# A Nanobody Against a Hyphomicrobiaceae GMP Synthase

The target was a glutamine-hydrolyzing GMP synthase from Hyphomicrobiaceae, possibly a single domain of the enzyme.

Target sequence: MLPVLIVQNDPQEGAGSLATLMAKRGLSQFIVQGFNAPYAELTPERFSALIILGGAQSAYETEAYPYLEREMALVTAFMSADKPIAGFCLGAQILAAALGGDVCAGAQKEIGWYDLTLRDEAADDPLLKGHPKTLLSYHFHGDVIRHIPNGIVLASSEMTPWQTFRHGQKAYGFQYHAEVNRSLLADMCRNNESYLAANGIDADALIVASQPHLADFEHHCAGILERWLDLFSIAEEVR

Starting nanobody: DVQLQASGGGSVQAGGSLRLSCVASQNISSFFNMGWYRQVPGSQRERVALIRKFVTSYAGSVEGRFTISRDNAKNSIYLQMNNLKPEDSAVYYCRANRKDEYWGQGTQVTVSS

The site on the target comprised helical residues (Glu69, Met72, Ala73, Thr76 and Ala97 to Leu99), strand residues (Asp102 to Ala105, and His147) and loop residues around Tyr60, Gly100 and Pro149. Both chains are numbered sequentially, without an antibody numbering scheme. All structures and outcomes were computed, and none was tested by experiment. Each round mutated the working design, the best nanobody so far, and was judged against it.

Round 1. Arg52His replaced a CDR2 arginine that formed a salt bridge with target Glu69 and lay against target Ala97, hydrogen-bonding to its backbone. Against the working design, the variant likely lost on binding by a wide margin. No reliable pose emerged. Histidine, shorter and mostly neutral, probably could not reproduce those contacts, yet its ring still needed room.

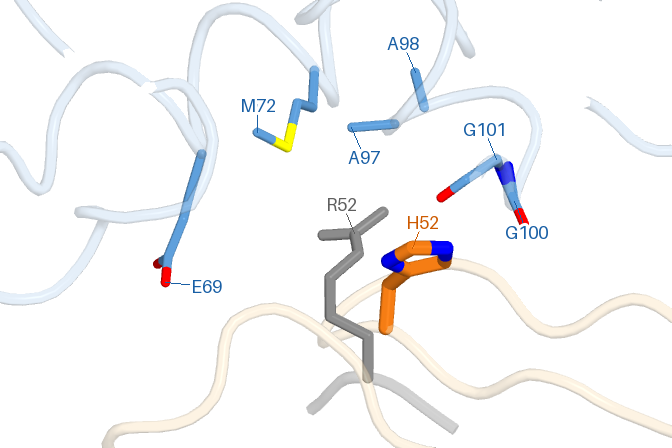
Arg52His near target Glu69 and Ala97, with the old side chain gray, the new one orange and target residues blue. The close-ups each come from a single predicted structure, whose polar contacts are dashed; the discussion ignores those that don't recur across predictions.

Round 2. Phe32Glu altered a CDR1 ring that rested on target Ala59, Tyr60, Thr62, Met72 and Ala97. Following the mutation, predicted binding was sharply reduced, and the nanobody could not be placed with confidence. A carboxylate is costly to strip of water, and this largely nonpolar patch probably offered little in return.

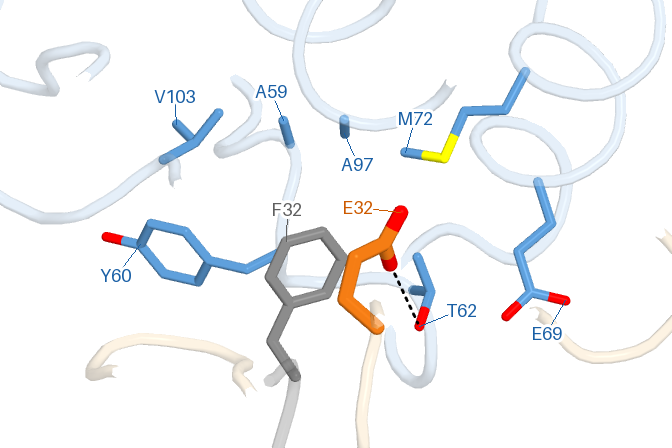
Phe32Glu beside target Tyr60, Met72 and Ala97.

Round 3. Phe32Ile came with two CDR3 mutations, Arg95His and Asn97Arg. Phe32 covered the target's Tyr60 patch, Arg95 paired with target Asp102, and Asn97 hydrogen-bonded to the backbone of target Val103. The variant's modelled grip was much looser than before, and its pose was uncertain. With all these contacts disturbed together, no one mutation could be blamed.

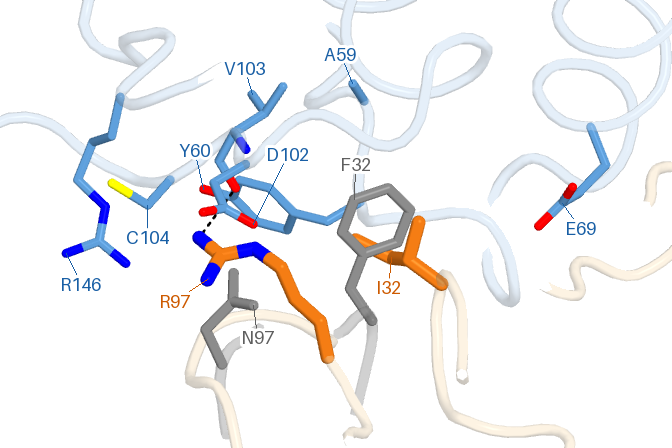
Phe32Ile and Asn97Arg with target Tyr60, Asp102 and Val103.

Round 4. Ser29Gly and Leu50Arg changed a CDR1 serine that grazed target Glu63 and a CDR2 leucine that brushed target Gly100 to Asp102. Calculations indicated that the pair disfavored complex formation, and gave no dependable pose. Such light contacts did not explain the loss, though glycine may have loosened its loop or arginine crowded the interface.

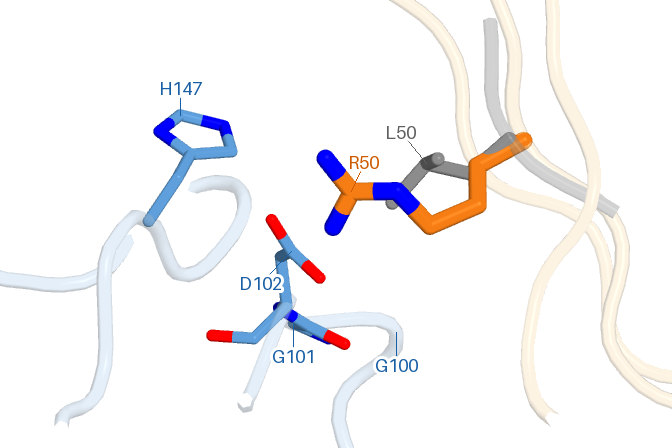
Leu50Arg near target Gly100, Gly101 and Asp102.

Round 5. Arg95Glu reversed the charge of a residue that formed a salt bridge with target Asp102 but also lay near the like-charged target Arg146. The binder was predicted to underperform the working design badly, and found no settled pose. Attraction to Asp102 had probably become repulsion, outweighing any relief near Arg146.

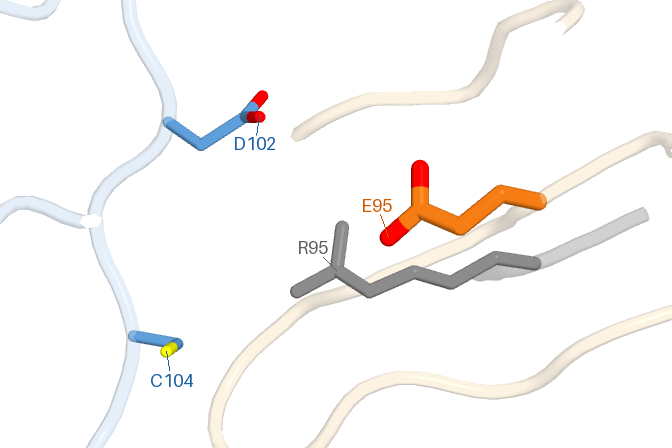
Arg95Glu with target Asp102 and Cys104.

Round 6. Phe32Met was combined with Val55Ala in CDR2 and Arg98Val in CDR3. Beside the extensive packing of Phe32, Val55 only skimmed target Gly100, and Arg98 target Tyr60. The combination likely lost on binding, and its placement was unreliable. Flexible methionine may have fitted the patch less well, but its effect was not isolated.

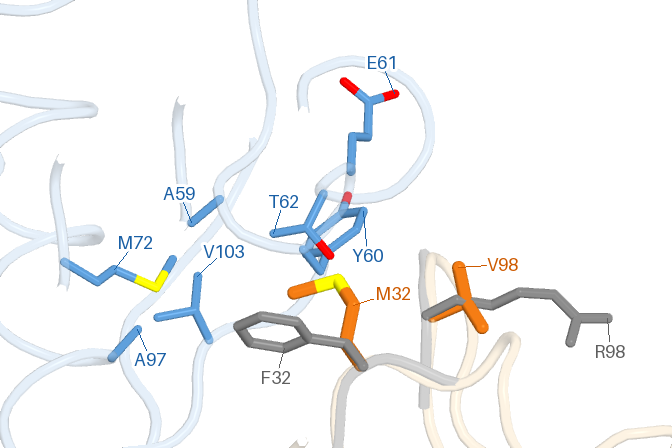
Phe32Met and Arg98Val near target Tyr60 and Met72, with the variant laid onto the earlier design's pose.

Round 7. Arg52Lys, Ser57Ile and Arg95Met altered the salt-bridge partners of target Glu69 and Asp102, along with a CDR2 serine hydrogen-bonded to the backbone of target Gly100. Predicted binding was greatly reduced, with no trustworthy pose. Lysine kept the charge at 52, but methionine could not pair with Asp102, a plausible contributor given round 5.

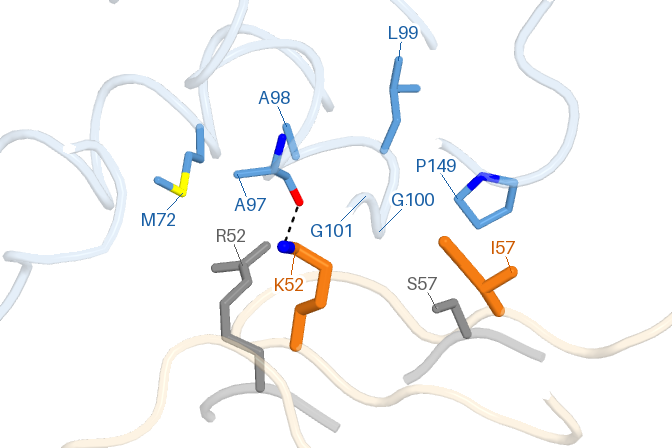
Arg52Lys and Ser57Ile near target Ala97, Gly100 and Pro149.

Round 8. Ser30Met, Arg52Ile and Ser57Gln replaced a CDR1 serine at the fringe of target Glu63, the arginine bridging to target Glu69, and the serine bonded to target Gly100. The modelled grip was far looser than before, and the binding position was unresolved. Polar contacts were presumably given up without compensation, although the individual costs were unknown.

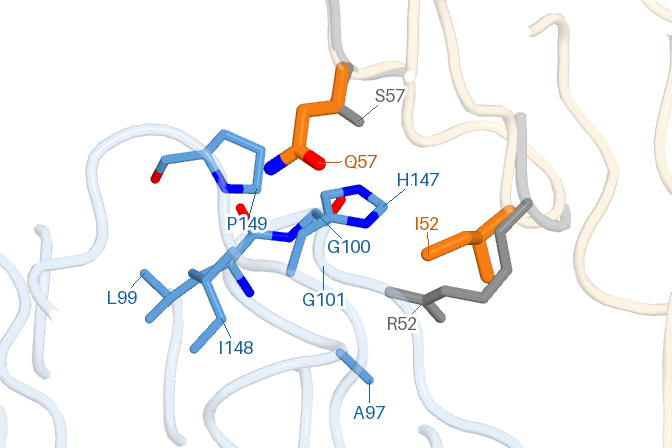
Arg52Ile and Ser57Gln near target Ala97 and Gly100, with the variant superposed on the earlier design's pose.

Round 9. Ser57Val and Asn97Gln changed residues that hydrogen-bonded to the target backbone at Gly100 and Val103, respectively. Calculations indicated that the pair favored complex formation, and it became the working design. Gln97 kept the Val103 bond, while Val57 only brushed Gly100. The nanobody's framework Arg47 left target His147 and bonded to the Gly100 backbone, and its Asn33 lost a bond to target Asp102. Arg47 may have compensated for the serine, but neither mutation could be credited alone.

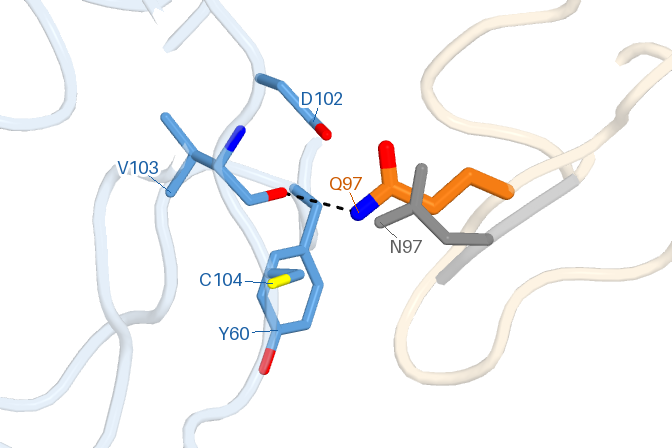
Asn97Gln beside target Asp102, Val103 and Cys104.

Round 10. Phe54Asp replaced a CDR2 ring in marginal contact with target Glu69. The binder was predicted to outperform the working design and took its place. Asp54 made no persistent target contact, so contacts did not explain the gain. An exposed position may simply have suited a polar side chain better.

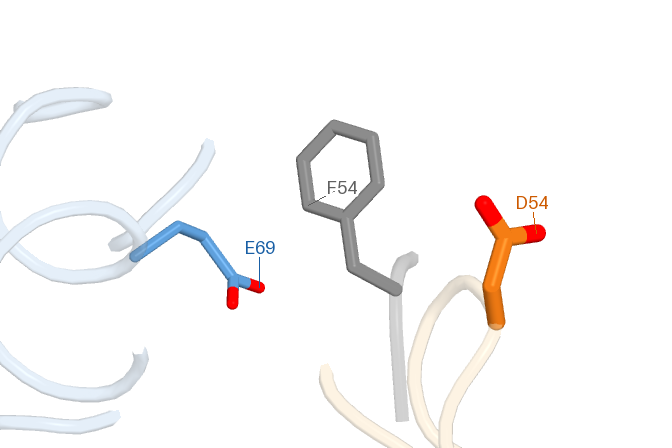
Phe54Asp with target Glu69.

Round 11. Phe32Asn changed the ring that now lay against target Tyr60, Thr62 and Met72. The variant likely lost heavily on binding and had no credible pose. Since a neutral amide fared as poorly as glutamate had, the patch appeared to need nonpolar surface, and not merely an absence of charge.

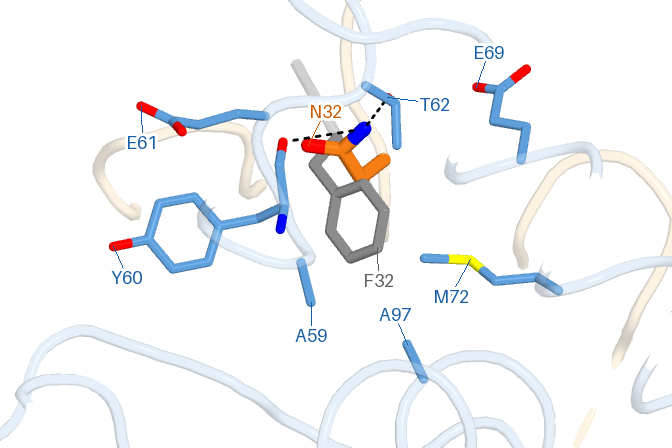
Phe32Asn near target Tyr60, Thr62 and Met72.

Round 12. Phe32Leu, Val57Tyr and Lys99Phe altered the same ring, a valine grazing target Gly100 and Pro149, and a CDR3 lysine lying along target Tyr60. Predicted binding was strongly reduced, and the pose was indeterminate. The new aromatic rings may have been too bulky, but the three effects could not be separated.

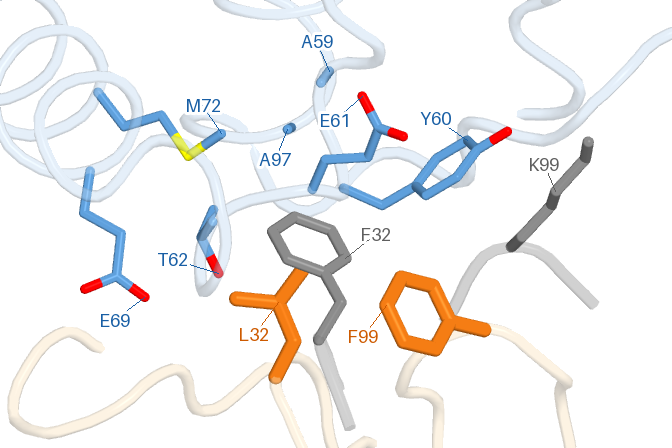
Phe32Leu and Lys99Phe around target Tyr60, Thr62 and Met72.

Round 13. Phe32Leu was joined by Arg52Gly and Gln97Phe. Phe32 rested on the target's Tyr60 patch, Arg52 paired with target Glu69 and leaned on target Met72, and Gln97 bonded to the target Val103 backbone. The modelled grip was tighter than before, and the variant became the working design.

The pose shifted. Leu32 lay against target Tyr60 and Ala97, Phe97 covered target Asp102 and Val103, and Gly52 had no lasting contact. The nanobody's Ser30 met target Glu63, and its Asn33 bonded to the backbone of target Gly100 and Gly101. Its Arg47 lost the Gly100 bond, and its Glu101 lost a salt bridge to target Arg146. Removing the side chain at 52 may have allowed a reseating that histidine, lysine and isoleucine had not, although the gain belonged to the combination.

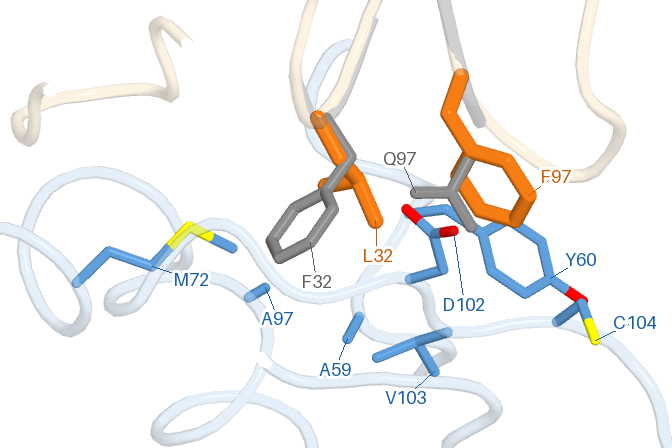
Phe32Leu and Gln97Phe with target Tyr60, Ala97, Asp102 and Val103, the old binder laid onto the new pose.

Round 14. Ser29Pro and Leu32Ile changed a serine just reaching target Glu69 and the leucine against target Tyr60 and Ala97. Calculations indicated that the pair strongly disfavored complex formation, leaving no convincing pose. Proline restricts the backbone and isoleucine branches close to it, so either could have distorted CDR1.

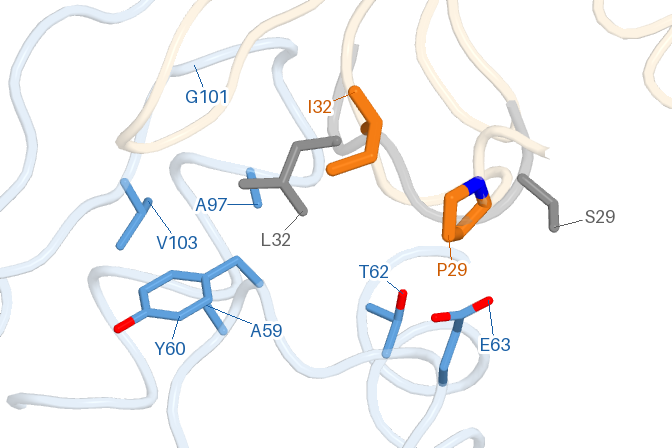
Leu32Ile and Ser29Pro near target Tyr60, Glu63 and Ala97, with the variant overlaid on the earlier design's pose.

Round 15. Asp54Glu, Val55Leu and Val57Thr changed CDR2 residues that now rested on target Thr76, Leu99 and Pro149, respectively. The binder was predicted to perform much like the working design, which was retained. Glu54 reached target Met72 and Ala73 and hydrogen-bonded to Thr76, Leu55 spanned Thr76 and Leu99, and Thr57 only skimmed target Pro149 and Asn150. The added contacts may have been offset by weaker packing at 57.

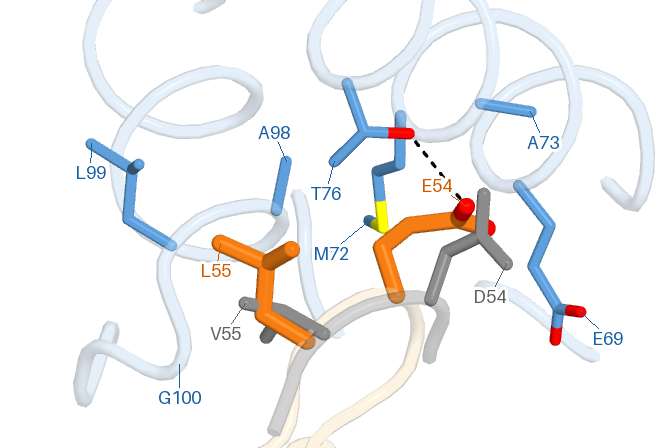
Asp54Glu and Val55Leu near target Met72, Thr76 and Leu99.

Round 16. Phe97Asn restored the original residue in place of the ring covering target Asp102 and Val103. Against the working design, it likely lost on binding and was not kept. Asn97 touched Asp102 and regained the Val103 backbone bond, while the nanobody's Leu32 reached Val103 and its Lys99 reached target Ala105. In this pose, the ring's broad packing was apparently worth more than the hydrogen bond.

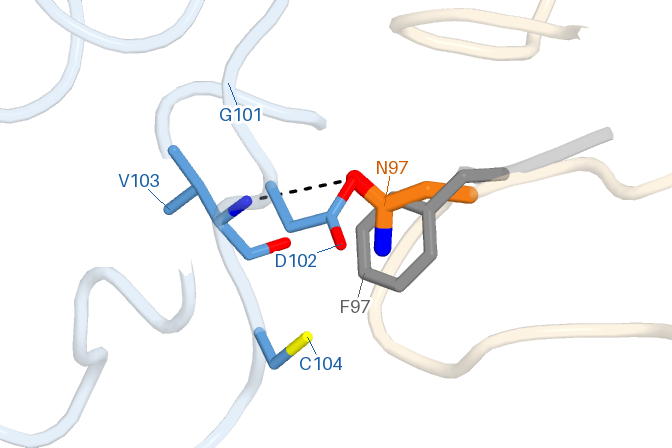
Phe97Asn beside target Asp102 and Val103.

The best design came from round 13 and carried Phe32Leu, Arg52Gly, Phe54Asp, Ser57Val and Asn97Phe. It was predicted to bind far better than the starting nanobody, through a confidently modelled interface.

Final nanobody: DVQLQASGGGSVQAGGSLRLSCVASQNISSFLNMGWYRQVPGSQRERVALIGKDVTVYAGSVEGRFTISRDNAKNSIYLQMNNLKPEDSAVYYCRAFRKDEYWGQGTQVTVSS

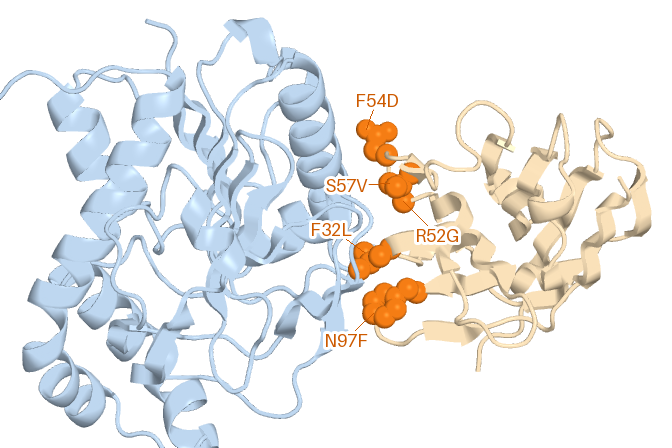
The final complex, with the target pale blue, the nanobody pale orange and side chains differing from the start as orange spheres.

The predictions favored a binder with a nonpolar residue at 32 against target Tyr60 and Ala97, arginine at 95 opposite target Asp102, and, in the final pose, an aromatic ring at 97 over Asp102 and Val103. Leucine at 32 and glycine at 52 were supported only together with that ring. Around this core, the nanobody's Asn33 hydrogen-bonded to target Gly100 to Asp102, its Arg47 bonded to target His147, its Lys53 supplied the salt bridge to target Glu69, and its Lys99 lay along target Tyr60. At the edge, an acidic residue at 54 and modest aliphatic side chains at 55 and 57 suited the surface and tolerated conservative change. The predictions argued most clearly against polar or charged residues at 32 and an acid at 95, and more tentatively against isoleucine at 32 or altering Ser29, changes tried only in combination.